Nanobody mutations against a plasmid stabilization system protein

The site on this plasmid stabilization system protein, from an unclassified Olsenella, posed a mixed chemical problem. Its largely helical surface set hydrophobic side chains among acidic and basic ones, so a binder had to cover the greasy parts without burying a charge that had no partner. All structures and binding effects were computed in silico, and none was measured.

Target sequence: MTYRVLTTPAYEERFSTVLDYRLKYYGRRSAERLVSAQEKAQSLLGGTPFMGTSLVKADTAPEPGALRWVKVERYIAVYRAIEKDEAVVLLDLFHASENWRSRVAGYLRKE

Starting nanobody (VHH): QVQLVESGGSLVQPGGSLRLSCAASGRTSGVGIMGWFRQAPGKEREFVAAILLSVGYPNYADSAKGRFTLSRDNTKNTVYLQMNSLKPDDTAVYYCAARRSLFLSRRAEDYDYWGQGTQVTVSS

Predicted starting complex, target first:
């Protein structure tokens, strides 16, 4: 069973920004590594959509639709797996060193 | 919208080579991926290759690896499919496709714009 992997405008914009930065300052091979890492992450999430670390409360079994994250190189890809649509939705992308958990809190409140 | 115009389809002998071109025009801002699918008579449309235009990063179907090379013009919305060592099984209508995403896909359903196709025939 393979889920479709979808992206939001926010994810696309953040990925584009990182890709352009690496291409400009670190060259084509650096940009290619990021693209390859993204492809591998999408393939893995399509096959195992619930593998990412859940952002639920401690002591609570994660709901299927809970926010989750996986690493893509040095970045955190935040997503949800939507069981009834058989889809993974990539919501946003953050550098692992930034305060991304605070940024993600807005998604938890929106519902 | 975006118009895709293929060219270069022809009749060639087995073992021959052919170069297909696809030029995108119209509202091409935001088109991040261009690629090729093909459809032989009685078969479903199948993925051949696609490329991330900004980086020039290509992805190939197994049937194309080692024989086909996909490239793009650095300043234009044009891609080229160089096809070498052609076999009768490569006979098909080749369709150019484009996607308003930065992310490669092998699924025809994920592509937003399509050309009218160019016929490639590999026969003695």
């Amino acid at each position: 069973m393979t889920y479709r992997v979808l992206t939001t405008p926010a994810y696309e914009e953040r990925f584009s920004t990182v890709l352009d930065y690496r291409l400009k300052y670190y060259g084509r091979r650096s940009a290619e590594r990021l693209v390859s890492a993204q492809e591998k992450a999408q393939s893995l999430l399509g096959g195992t959509p619930f593998m990412g670390t859940s952002l639920v409360k401690a002591d609570t079994a994660p709901e299927p639709g809970a926010l989750r994250w996986v690493k893509v190189e040095r970045y955190i890809a935040v997503y949800r797996a939507i069981e009834k649509d058989e889809a993974v939705v990539l919501l946003d992308l953050f550098h692992a060193s930034e305060n991304w958990r605070s940024r993600v809190a807005g998604y938890l409140r929106k519902e | 919208q975006v118009q895709l115009v293929e060219s270069g389809g022809s009749l060639v002998q087995p073992g021959g080579s052919l170069r297909l071109s696809c030029a995108a025009s119209g509202r091409t801002s935001g088109v991040g991926i261009m690629g090729w699918f093909r459809q032989a008579p009685g078969k479903e449309r199948e993925f051949v290759a696609a490329i991330l235009l900004s980086v020039g990063y290509p992805n190939y179907a197994d049937s194309a690896k080692g024989r086909f090379t996909l490239s793009r013009d650095n300043t234009k919305n044009t891609v080229y499919l160089q096809m070498n060592s052609l076999k009768p099984d490569d006979t098909a209508v080749y369709y150019c496709a484009a996607r308003r995403s930065l992310f490669l896909s092998r699924r025809a359903e994920d592509y937003d714009y399509w050309g009218q196709g160019t016929q490639v025939t590999v026969s003695s």

Residues were numbered sequentially along each chain, not by an antibody scheme. In the starting model, the binder's CDR2 lay along the target helix running from R28 to E39. CDR3 met the helix carrying target E12, F15 and S16, as well as R4 and T7 on a strand. Each design was made from, and compared with, the best sequence up to that point, called the parent sequence.

Design 1. V55I enlarged a CDR2 valine that lay against target L19 and A31 and made a backbone hydrogen bond to R28. Its predicted effect on binding was roughly neutral, and the parent sequence was kept. Isoleucine retained the hydrogen bond and the A31 contact but touched L23 and E32 instead of L19, apparently an even trade.

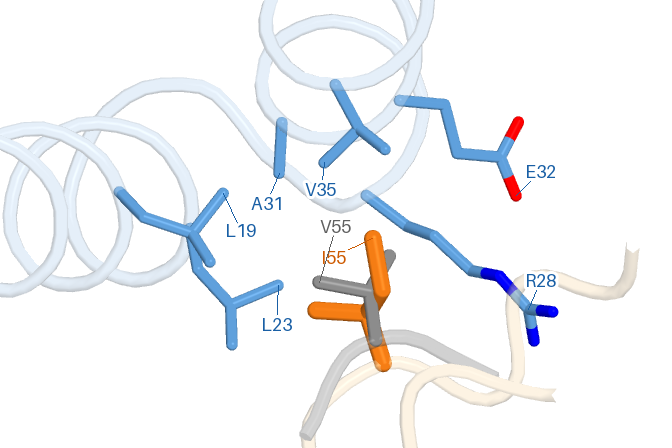
V55I beside target L19, L23, R28, A31 and E32, with the old side chain gray, the new one orange and target residues blue. The close-ups each come from a single predicted structure, whose polar contacts are dashed; the text counts only contacts that most of the models share.

Design 2. F103H changed the CDR3 phenylalanine that nestled among target T7, Y11, E12, F15 and Q38. The binder was predicted to hold the target far less firmly, and the mutation was dropped. The model found no reliable binding arrangement. Histidine kept a flat ring but added polar nitrogens, which probably suited this partly hydrophobic patch poorly.

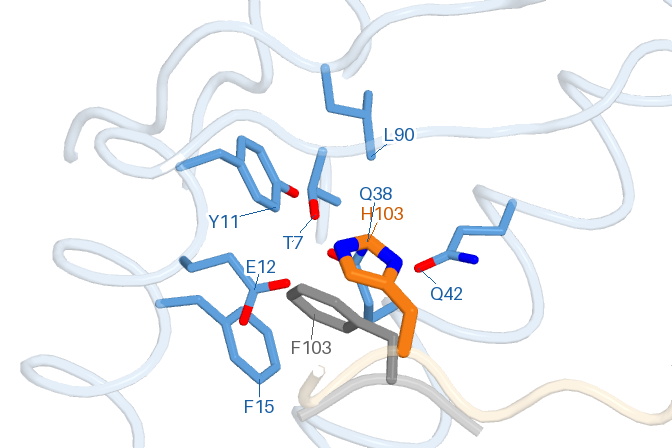
F103H laid onto the parent sequence's pose, with target T7, Y11, E12, F15 and Q38.

Design 3. L102Y replaced a CDR3 leucine resting on target S16. Against the parent sequence, it was predicted to underperform by a wide margin and was discarded. Its placement on the target was uncertain, but a long, rigid aromatic side chain may have been too bulky so close to the helix.

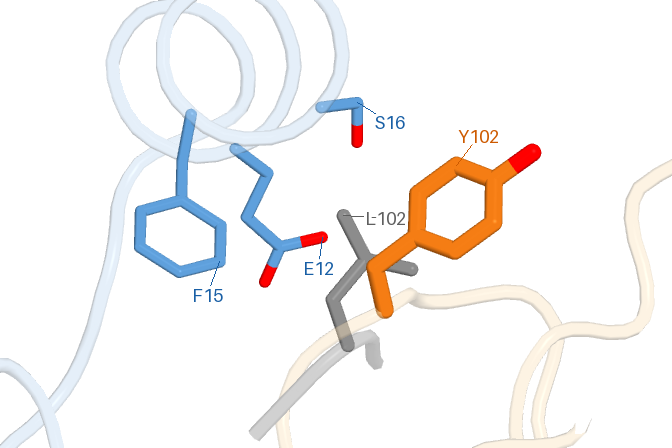
L102Y near target E12, F15 and S16.

Design 4. S101R altered the CDR3 serine that hydrogen-bonded to target E12. For this binder, the mutation was expected to hinder binding severely, so serine stayed. No dependable complex emerged. Although arginine could in principle pair with glutamate, it was probably too long to do so from a position within a serine's reach.

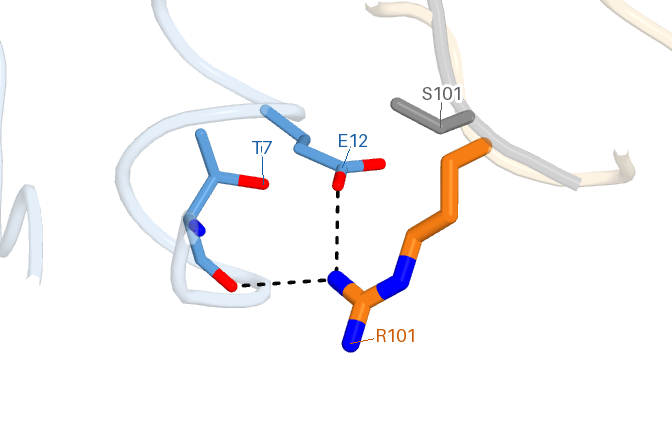
S101R near target T7 and E12.

Design 5. S101T and L104P were combined in CDR3, where S101 bonded to target E12 and L104 only grazed E39. The computed effect on binding was strongly unfavorable, and neither was kept. The binder could not be placed with confidence. Threonine's extra methyl might have crowded the hydrogen bond, or proline might have distorted the loop; the two effects could not be separated.

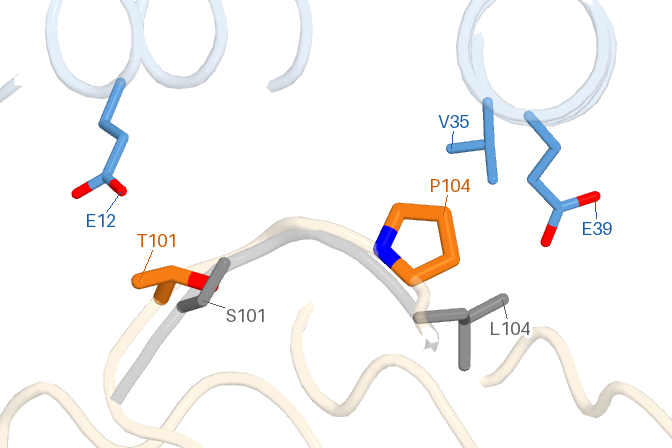
S101T and L104P with target E12, V35 and E39.

Design 6. D110P replaced the CDR3 aspartate that formed a salt bridge with target R4. The modelled grip on the target was much weaker, and the parent sequence stood. No convincing pose was obtained. Proline removed the charge and restricted the backbone, and either could have contributed.

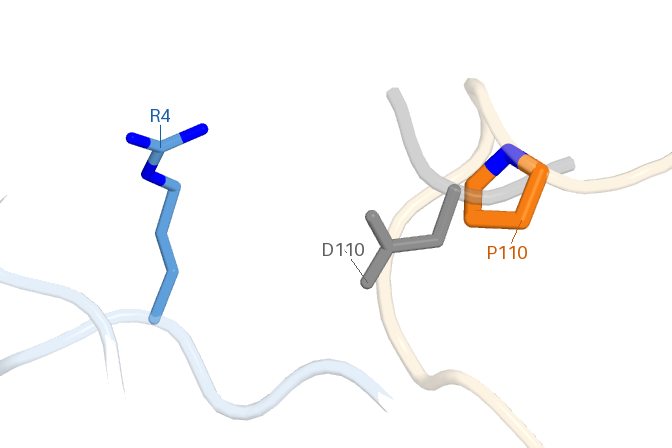
D110P beside target R4.

Design 7. S101A removed the hydroxyl that bonded to target E12. It was predicted to underperform the parent sequence and was set aside. Alanine hardly reached E12, and the binder's framework R72 now sat near the like-charged target R28. Since alanine added no bulk, the result suggested that the hydrogen bond itself mattered.

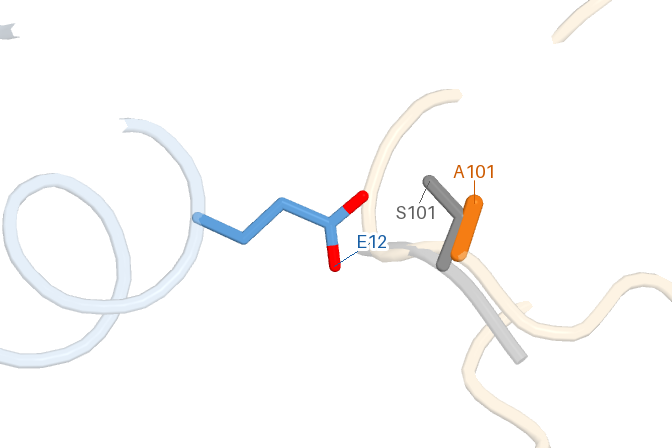
S101A beside target E12.

Design 8. L52S and V55P changed two CDR2 residues: L52 covered target V35, while V55 touched L19 and A31 and bonded to R28 through its backbone. Together they were predicted to hinder binding greatly, and both were rejected. The model gave no trustworthy arrangement. Serine offered less hydrophobic surface and proline could have reshaped the loop, but neither was tested alone.

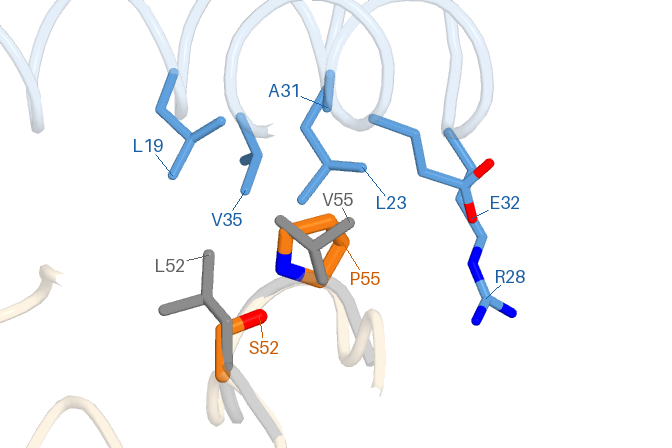
L52S and V55P laid onto the parent sequence's pose, with target L19, R28, A31 and V35.

Design 9. S101M put a flexible, nonpolar side chain in place of the serine bonded to target E12. The prediction for binding was very unfavorable, and serine was retained. The pose was unresolved. Methionine could not donate the hydrogen bond and, like arginine, probably needed more room than was available.

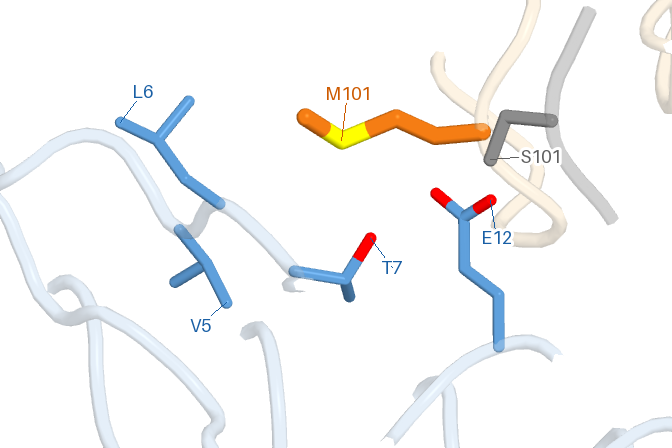
S101M near target V5, L6, T7 and E12.

Design 10. S54M lengthened a CDR2 serine that only brushed target L19 and L23. The binder was predicted to hold the target more firmly, and this design became the parent sequence. Methionine settled against L19, probably covering hydrophobic surface that the short, polar serine had left exposed.

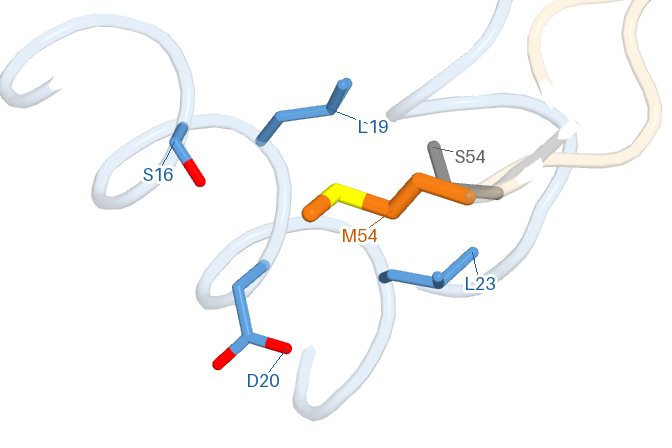
S54M with target S16, L19, D20 and L23.

Design 11. D110Q exchanged the aspartate paired with target R4 for a neutral amide. In the calculation it fell far short of the parent sequence, and it was not kept. Glutamine made only glancing contact with R4 and L6. Because it lacked proline's backbone restriction, the lost charge became the likelier explanation for both results at this position.

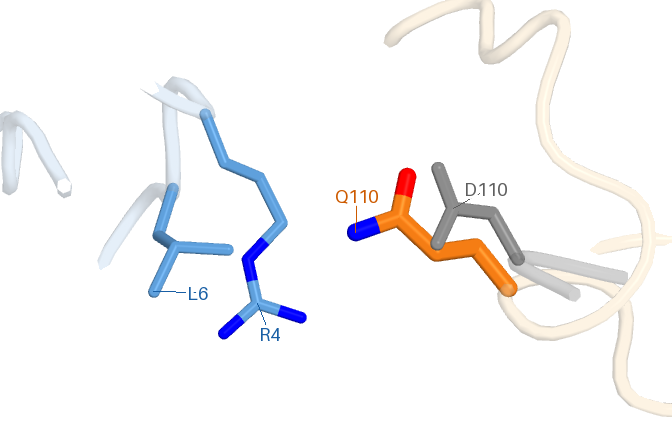
D110Q with target R4 and L6.

Design 12. G56E added an acidic side chain to the CDR2 glycine whose backbone bonded to target R28. This was expected to hinder binding, and glycine stayed. Glutamate did form a salt bridge with R28, in place of the backbone bond. An exposed ion pair may have been worth little, or the loop may have needed glycine's conformational freedom.

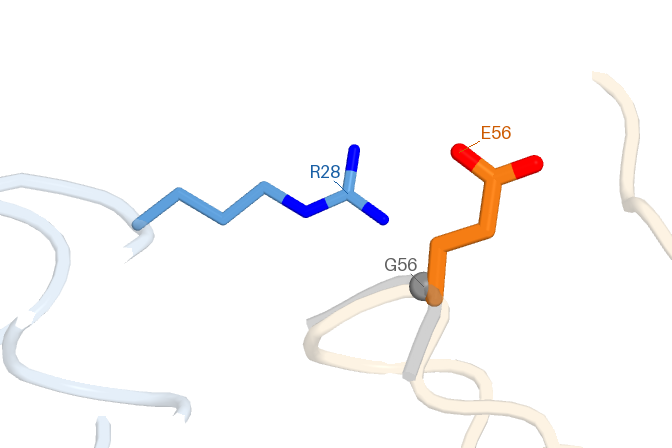
G56E beside target R28.

Design 13. S101N offered an amide in place of the hydroxyl bonded to target E12. Its computed effect on binding was unfavorable, leaving the parent sequence unchanged. Asparagine only skimmed T7 and E12, and the binder's neighboring L102 lost a backbone hydrogen bond to E12. Polarity alone seemed insufficient without serine's size and geometry.

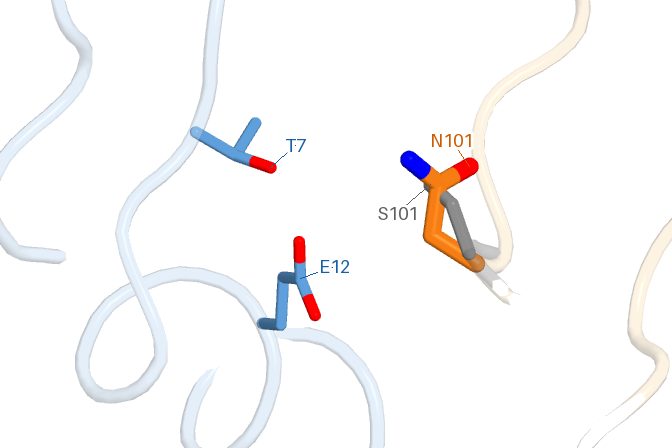
S101N with target T7 and E12.

Design 14. G32R and F103I were made together. The CDR1 glycine had no consistent target contact, while F103 sat among target T7, Y11, E12, F15 and Q38. The binder was predicted to hold the target more firmly, and both mutations entered the parent sequence. I103 touched T7, F15, Q38 and Q42, whereas the new arginine had no persistent partner. Elsewhere, binder M54 reached target D20, and binder Y57 and N59 hydrogen-bonded to E39. An aromatic ring thus appeared dispensable at 103, although neither mutation could be credited individually.

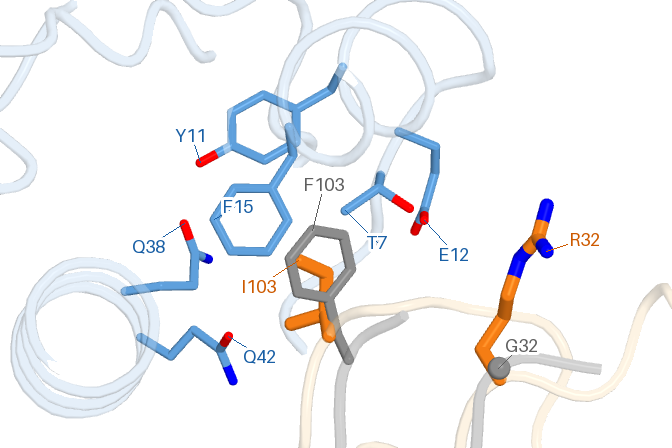
G32R and F103I, with target T7, Y11, E12, F15, Q38 and Q42.

Design 15. Y57H changed a CDR2 tyrosine that lay across target E32 and V35 and hydrogen-bonded to E39. It was predicted to roughly match the parent sequence and was not adopted. Histidine preserved those contacts and added a hydrogen bond to E32, which binder V55 now also touched. Either polar ring seemed to suit this acidic stretch.

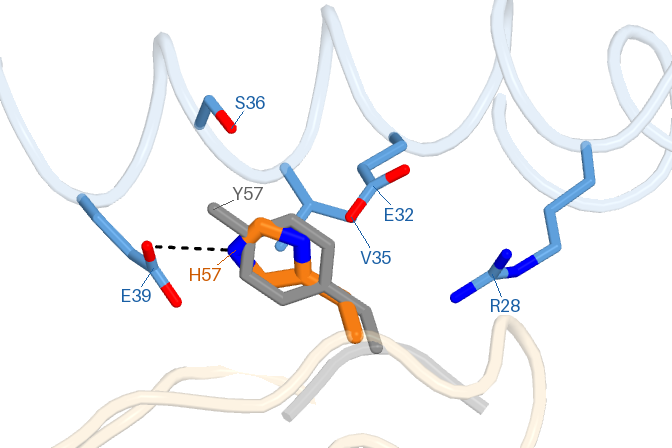
Y57H with target E32, V35, S36 and E39.

Design 16. L102P replaced the leucine that by then rested on target F15 and S16 and made a backbone hydrogen bond to E12. It was predicted to help binding and was carried into the parent sequence. Proline gave up that bond but touched F15, S16 and L19. Salt bridges appeared from binder R32 to target D20 and from binder R99 to target E12, and binder V55 gained contact with target E32. Meanwhile, binder M54 and V55 left L19, and M54 also left D20. The compact ring may have fitted where tyrosine could not, and stiffened CDR3 in a shape that let the arginines engage.

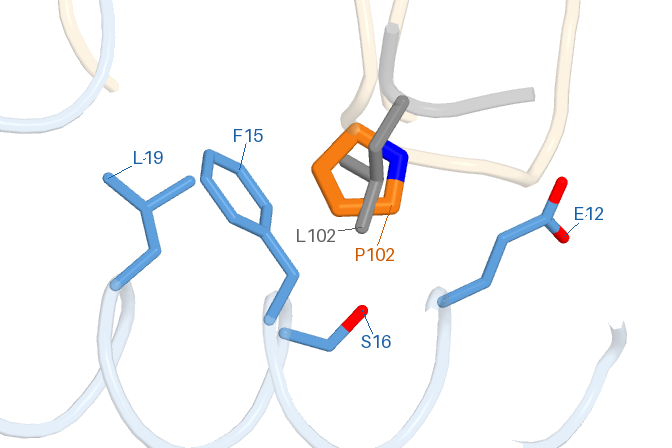
L102P with target E12, F15, S16 and L19.

Design 17. V55W enlarged the CDR2 valine, now lying against target A31 and E32. The predicted effect on binding was strongly unfavorable, and valine was kept. Tryptophan touched L19, R28, A31, E32 and V35, but binder Y57 lost contact with S36 and binder N59 no longer lay against E39. The large ring probably displaced CDR2, where the smaller step to isoleucine had been tolerated.

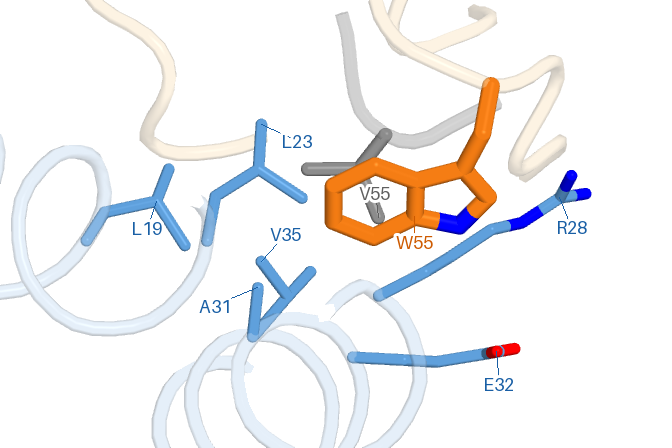
V55W with target L19, L23, R28, A31, E32 and V35.

The best sequence overall was design 16, carrying G32R, S54M, L102P and F103I. It had a confidently modelled interface and was predicted to bind far better than the starting nanobody.

Final sequence: QVQLVESGGSLVQPGGSLRLSCAASGRTSGVRIMGWFRQAPGKEREFVAAILLMVGYPNYADSAKGRFTLSRDNTKNTVYLQMNSLKPDDTAVYYCAARRSPILSRRAEDYDYWGQGTQVTVSS

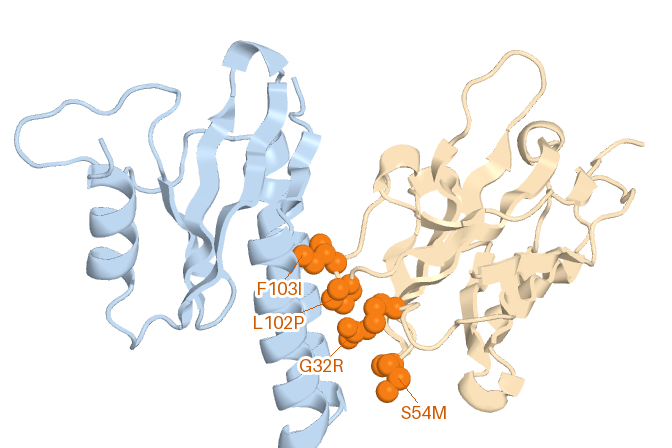
The final complex, with the target pale blue, the binder pale orange and side chains that differ from the start shown as orange spheres.

Across this target's hydrophobic patch, the predictions favored compact, nonpolar binder residues: proline at 102 against target F15, S16 and L19, and isoleucine or phenylalanine at 103 against T7, Y11 and F15. Along the other helix, the interface rested on binder L52 over target V35, valine or isoleucine at 55 over A31, and tyrosine or histidine at 57 bonding to E39 alongside binder N59. Methionine was preferred to serine at 54, although its L19 contact did not persist.

Among the charged residues, the best model paired binder R32 and R99 with target D20 and E12, while leaving binder R72 and R107 near the like charges of target R28 and R4. The predictions also favored keeping binder G56, S101 and D110, though their original bonds were not among the final model's main contacts. They argued against large aromatics at 55 or 102, histidine at 103, replacing the small hydroxyl at 101 and removing the charge at 110.